The target is a DUF1934 domain-containing protein from a Clostridiales bacterium: MEKTACLVSIKTAFEENEKSYEGAFECSEDRIRVSWVQPEEQKGEGESKFLLSYRVGEKLLRMTRKGSTEMEMTFQEGTLTEGVMRTTHGDFDLKMETFNILFFPETADEEVRIDGRKYCVKKAMLEYDLCFPNQDPMRNTMFFKVHLAK

The starting design was a minibinder of 94 residues: RKLRKKLSRILLFLIDFLMFSPGSKEEVKEAAEQLVDIIVDSPGEFDSKEVKMIMIVILSVYKRLNEEIPERFREFFRKFRRKFREYFEDFEDD

The site lay mostly on the target's strands, where Phe50, Met63, Met71, Met73, Met85, Phe92 and Leu130 offered a broad hydrophobic surface. Loops bearing Phe14, His89 and the stretch from Phe132 to Asp136 completed it, and the binder met it chiefly with its first and third helices. All structures and binding effects described here were computed, and none was measured. Each trial made one or two substitutions in the parent sequence, meaning the best design up to that point.

## Trial 1: R4W and F20M

Together, R4W and F20M left the predicted ranking about where it was, and neither was kept. Arg4, in the binder's opening loop, had only grazed the target's Asn134 and Gln135, while tryptophan rested against Gln135. In the first helix, methionine preserved the contacts of Phe20 with the target's Phe50, Met63 and Met142 and also reached Ile10. This patch appeared to accept a flexible hydrophobic side chain as well as a ring.

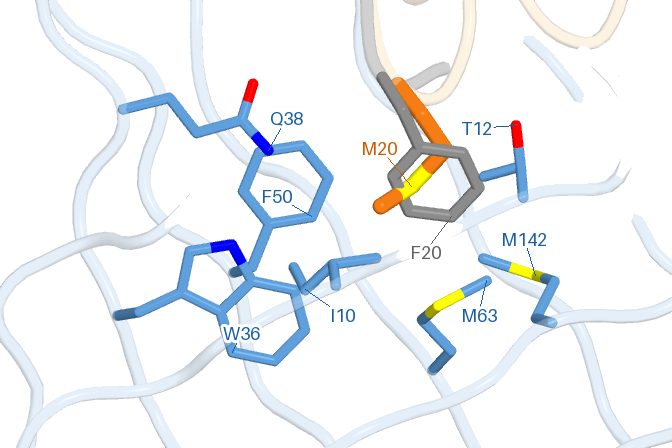
F20M, with the old side chain in gray, the new one in orange and target residues, including Ile10, Phe50, Met63 and Met142, in blue. In every panel, a dashed line is a polar contact in that particular model; some don't hold up in repeat predictions, and the text doesn't count them.

## Trial 2: L59F

L59F was predicted to be harmless but no improvement, so the parent sequence stayed. Leu59, in the third helix, lay against the target's His89, and phenylalanine did the same. Aromatic rings can stack with histidine, but here the larger side chain found no additional partner.

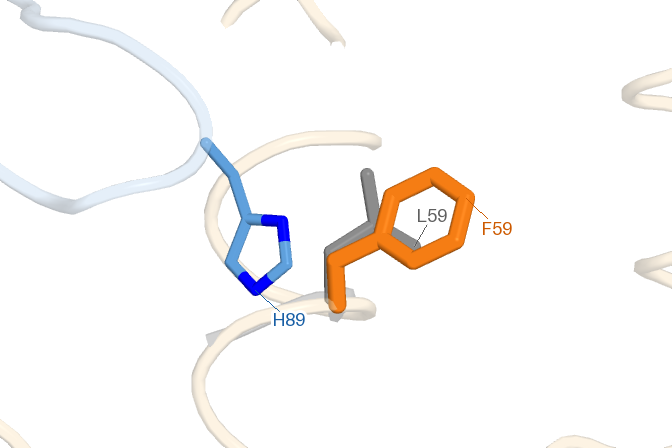
L59F beside the target's His89.

## Trial 3: D16N and F91Y

The pair D16N and F91Y came out ahead in the prediction, and both entered the parent sequence. In the first helix, Asp16 had hydrogen-bonded to the target's Thr12 and Asn140 while lying against Thr12 and Phe14. Asparagine kept the Asn140 bond and the Phe14 contact but let go of Thr12. Near the binder's C-terminus, Phe91 had touched the target's His89, whereas tyrosine made no consistent contact. The backbone of binder Leu18 also gained a hydrogen bond to the target's Arg65.

Removing a charge beside a phenylalanine may have lowered the cost of shedding water, though neither substitution was tested alone and the credit could not be divided.

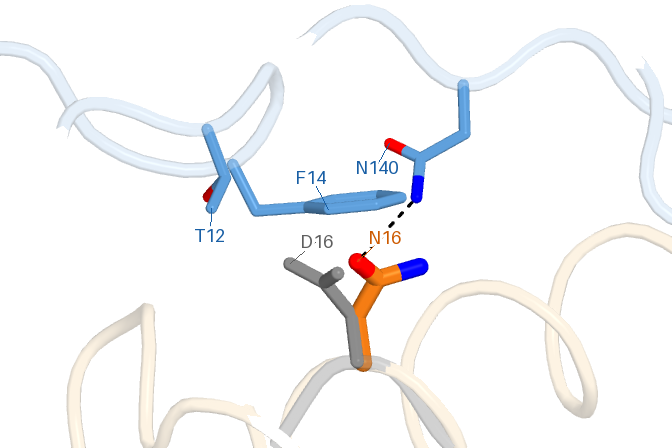
D16N with the target's Thr12, Phe14 and Asn140.

## Trial 4: M19L

M19L made little difference to the prediction and was set aside. Met19, in the first helix, nestled among the target's Met71, Met73 and Met85, and its backbone hydrogen-bonded to Arg65. The shorter, branched leucine lost Met73 and that bond. Its remaining hydrophobic contacts with Met71 and Met85 were apparently enough.

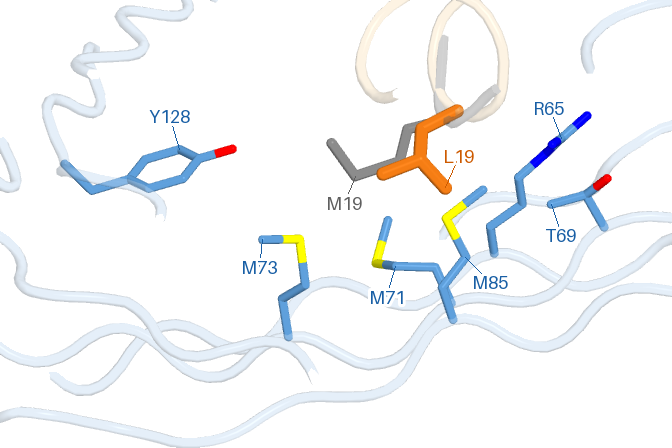
M19L near the target's Arg65, Met71, Met73 and Met85.

## Trial 5: P22F and I56Q

Combining P22F with I56Q brought a predicted loss, and both were dropped. Pro22, in the loop after the first helix, had rested on the target's Phe14 and Glu15; phenylalanine lay instead against Ile10, Lys11, Thr12 and Lys19. In the third helix, Ile56 had covered the target's Thr87, His89, Gly90 and Phe92. Glutamine touched Phe92 and hydrogen-bonded to the His89 backbone. Either the bulky loop residue or the exchange of broad packing for a polar contact could have been responsible.

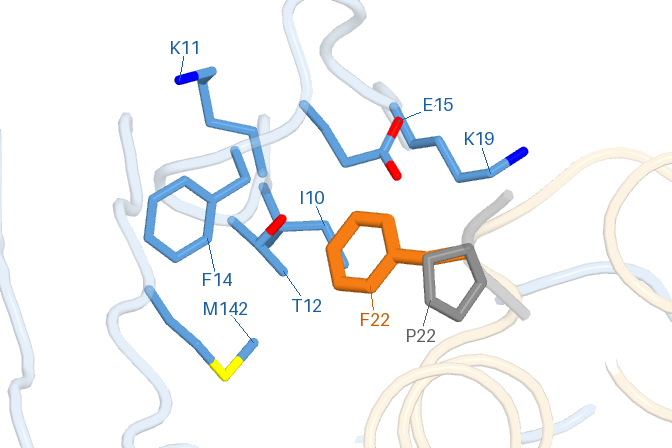
P22F with target residues including Ile10, Lys11, Thr12, Phe14, Glu15 and Lys19.

## Trial 6: L18Q and L59F

With L18Q and L59F, the design ranked lower in the prediction and was not retained. In the first helix, glutamine touched the target's Met85 as Leu18 had, but the backbone bond to Arg65 disappeared. Phe59 again lay against the target's His89. Since L59F had been neutral in the starting design, the polar amide beside a methionine was the likelier cause.

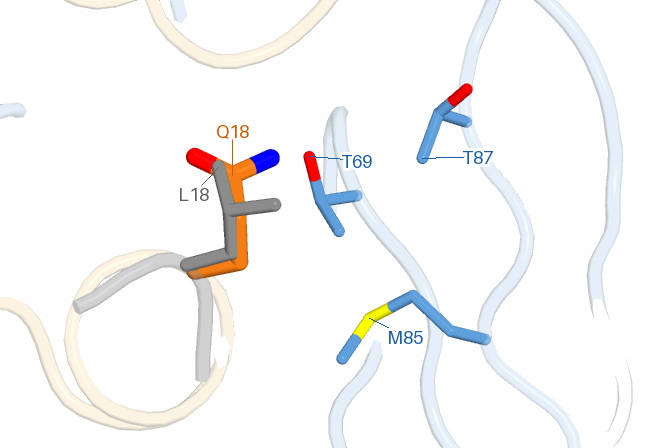
L18Q near the target's Thr69, Met85 and Thr87.

## Trial 7: I15V

I15V finished roughly level in the prediction, leaving the parent sequence unchanged. Ile15, in the first helix, touched the target's Phe92, Leu130 and Phe132. Valine, one carbon smaller, no longer reached Leu130 but kept both rings, which suggested some latitude in the size of this hydrophobic side chain.

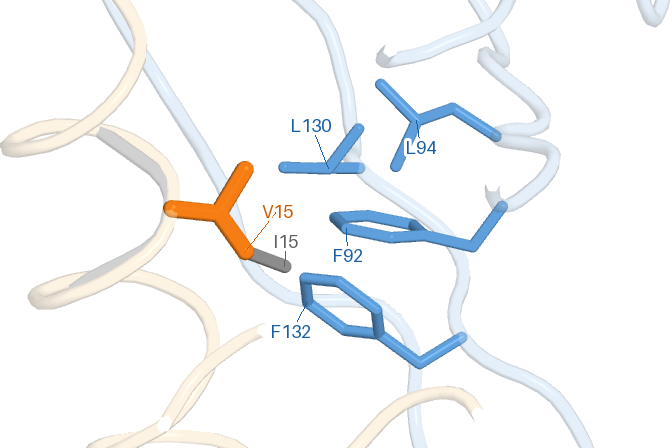
I15V among the target's Phe92, Leu94, Leu130 and Phe132.

## Trial 8: S60H

S60H was predicted to be harmful and was discarded. Ser60, in the third helix, hydrogen-bonded to the target's Thr87. Histidine traded that bond for bonds to Thr69 and His89 and pressed against both threonines. The longer list of contacts did not explain the loss, although a small hydroxyl may simply fit this polar spot better than a ring.

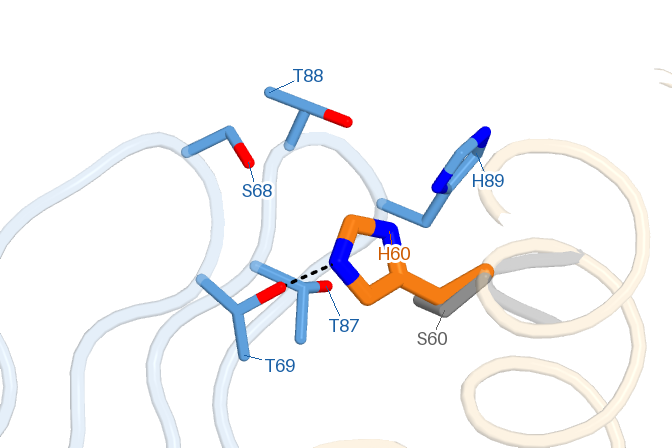
S60H with target residues including Thr69, Thr87 and His89.

## Trial 9: K52F

K52F came out behind in the prediction, so lysine stayed. Both side chains, on the third helix, only brushed the target's Asp91. Elsewhere, binder Leu12 lost contact with the target's Asn140, and binder Leu18 lost its bond to Arg65. Local contacts gave no clear reason, though a positive charge plausibly suits the neighborhood of an aspartate better than an exposed hydrophobic ring.

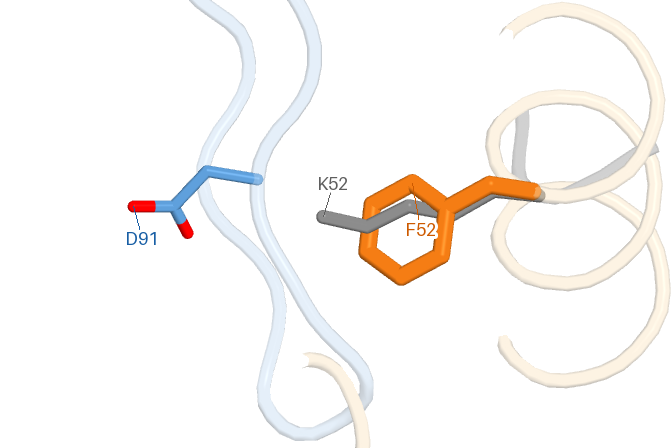
K52F near the target's Asp91.

## Trial 10: L7Q and L18R

L7Q with L18R produced a large predicted loss, and neither was carried forward. In the parent sequence, these first-helix leucines lay against the target's Gln135 and Met85, respectively. The variant could not be placed reliably on the target, so its contacts were unknown. Arginine at position 18 would bring a positive charge near the target's Met85 and Arg65, a plausible mismatch, but this trial could not separate the two substitutions.

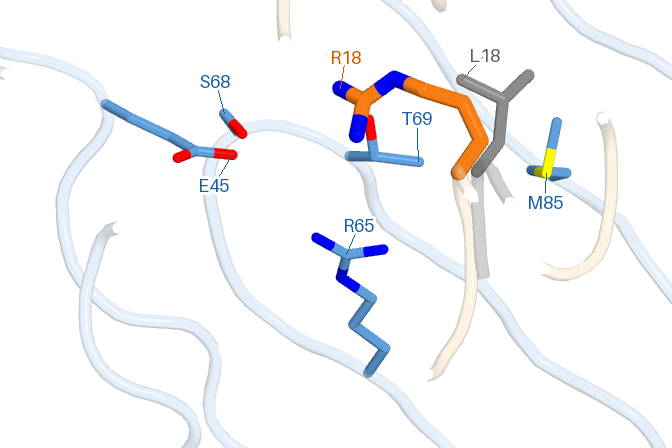
L18R with target residues including Glu45, Arg65, Thr69 and Met85.

## Trial 11: F13L and P22N

The prediction hardly moved for F13L with P22N, and the pair was not adopted. Phe13, in the first helix, had touched the target's Phe14, while leucine found no lasting partner. In the binder's loop, asparagine kept the contact of Pro22 with the target's Glu15, lost Phe14 and added a hydrogen bond to Thr12. A compact polar residue seemed acceptable there.

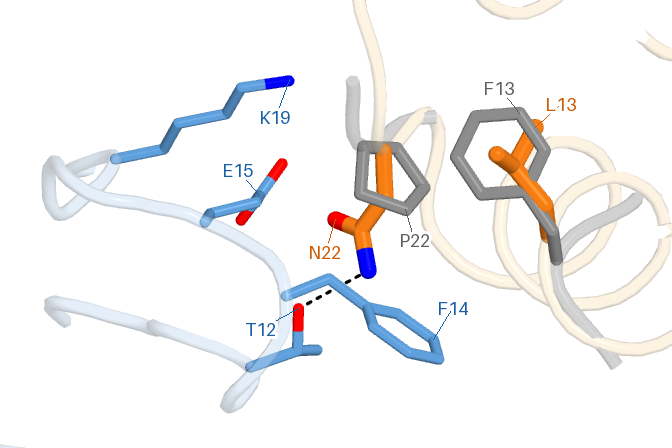
P22N and F13L with the target's Thr12, Phe14, Glu15 and Lys19.

## Trial 12: M53I

M53I was neutral in the prediction and was not kept. From the third helix, both methionine and isoleucine lay against the target's Phe92 and Phe132. These rings appeared content with either shape of hydrophobic partner.

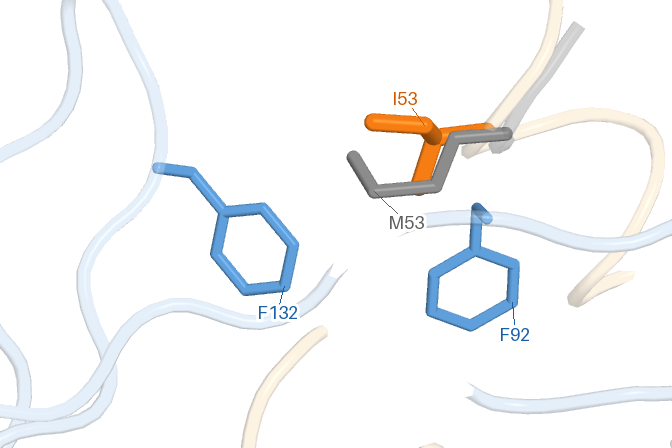
M53I against the target's Phe92 and Phe132.

## Trial 13: P22L and L59A

P22L and L59A together ranked lower in the prediction, so the parent sequence stood. Leucine at position 22 left the target's Phe14 and Glu15 for Lys19, and binder Phe13 and Asn16 also lost contact with Phe14. Ala59 still touched the target's His89, with less side chain to offer. Like phenylalanine, and unlike asparagine, leucine at 22 gave up Glu15. That hinted at a poor fit for large hydrophobic residues, although each had been tested with a second substitution.

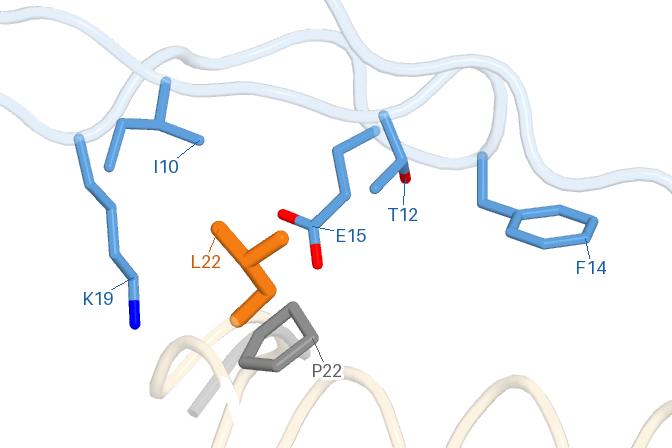
P22L with target residues including Phe14, Glu15 and Lys19.

## Trial 14: F13E and N66G

F13E with N66G gave neither a predicted gain nor a loss, and both were left behind. Glutamate gave up the contact between binder Phe13 and the target's Phe14, as leucine had, suggesting that this ring pairing was dispensable. In the loop after the third helix, Asn66 and its glycine replacement both merely skimmed the target's Gln42.

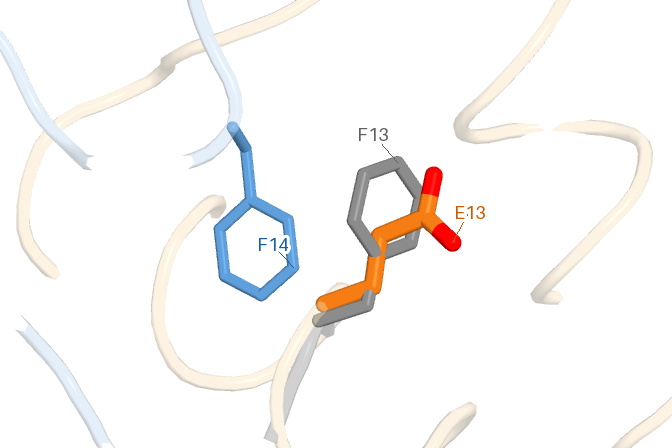
F13E near the target's Phe14.

## Trial 15: N16I

N16I ranked about the same in the prediction, and asparagine remained. Isoleucine kept the contact with the target's Phe14 and rested against Asn140 instead of hydrogen-bonding to it. That bond thus seemed optional. The result fitted the idea that position 16 does well with an uncharged side chain, whether polar or hydrophobic.

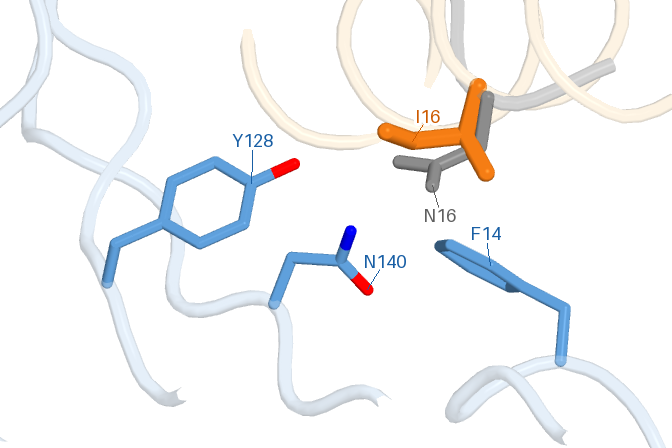
N16I with the target's Phe14, Tyr128 and Asn140.

## Trial 16: L18Q

On its own, L18Q fell far behind in the prediction and was rejected. Glutamine again touched the target's Met85 and lost the backbone bond to Arg65. Other binder contacts went too: Leu7 with the target's Gln135, Ile15 with Phe92, and Pro22 with Phe14. A side chain change need not remove a backbone bond directly, so leucine may have helped seat the whole helix. That reading also fitted the arginine variant, though the contacts did not explain why the loss was smaller alongside L59F.

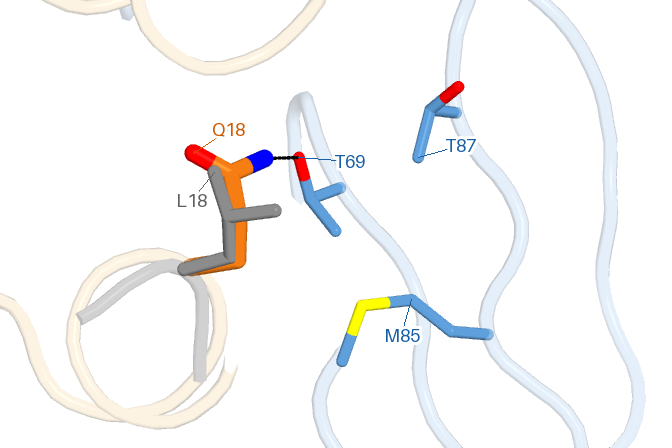
L18Q with the target's Thr69, Met85 and Thr87.

## Trial 17: L7E

L7E delivered a predicted gain and joined the parent sequence. Leu7, early in the first helix, had lain against the target's Gln135, whereas glutamate made no persistent contact. The binder's N-terminus engaged instead: the backbones of Arg1 and Leu3 hydrogen-bonded to Gln135, and Lys2 formed a salt bridge with the target's Asp136. These came at the expense of binder Ser8's bond to Gln135 and Ile15's contacts with Phe92 and Leu130.

The benefit was probably indirect, with a water-friendly side chain allowing the terminus to settle against this polar loop. It also made L18R the likelier source of the loss in trial 10.

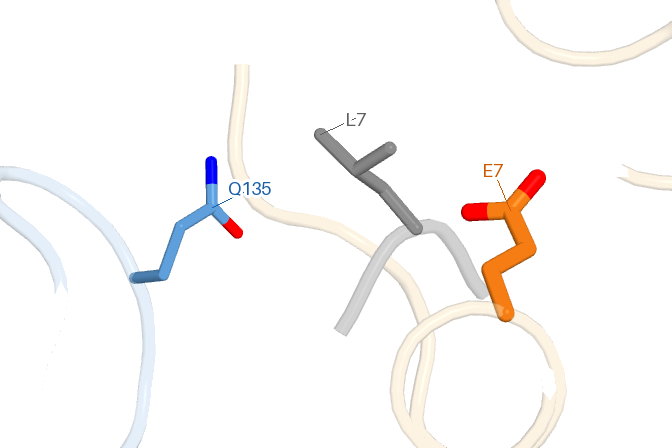
L7E near the target's Gln135.

## The resulting design

The best design overall carried L7E, D16N and F91Y: RKLRKKESRILLFLINFLMFSPGSKEEVKEAAEQLVDIIVDSPGEFDSKEVKMIMIVILSVYKRLNEEIPERFREFFRKFRRKFREYFEDYEDD

It ranked above the starting design in the prediction, and its interface was modelled with confidence. In this model, binder Tyr91 both touched and hydrogen-bonded to the target's His89.

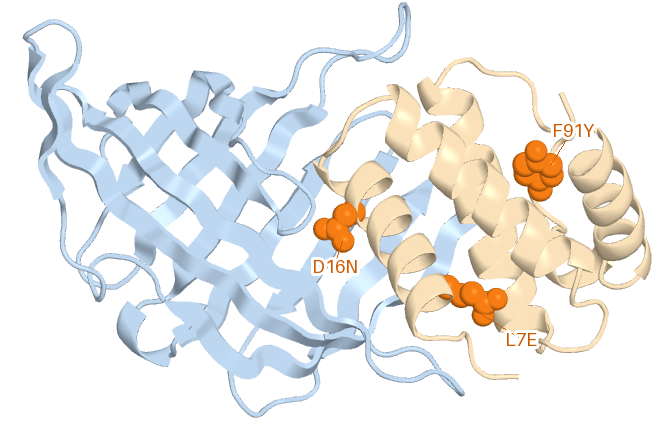
The whole final complex, with the target in pale blue, the binder in pale orange and the side chains that differ from the start as orange spheres.

## What this target wants

The predictions favored a hydrophobic center supplied by two helices. Binder positions 19 and 20 covered the target's methionine-rich strands and Phe50, while 15, 53, 56 and 57 met Phe92 or Phe132. Similar hydrophobic residues were tolerated at 15, 19, 20 and 53, but gave no predicted gain. Leucine at 18 was the clearest residue to preserve, since every variant with glutamine or arginine there ranked lower.

Around that center, the predictions favored glutamate over leucine at 7, with the N-terminus against the target's Gln135 and Asp136. They also favored serine at 60 beside Thr87, lysine at 52 near Asp91 and, more tentatively, an uncharged residue at 16 together with tyrosine at 91. Position 13 was permissive, and 59 accepted leucine or phenylalanine. The substitutions to avoid were histidine at 60 and phenylalanine at 52 and, on the weaker evidence of paired changes, large hydrophobic residues at 22, glutamine at 56 and alanine at 59.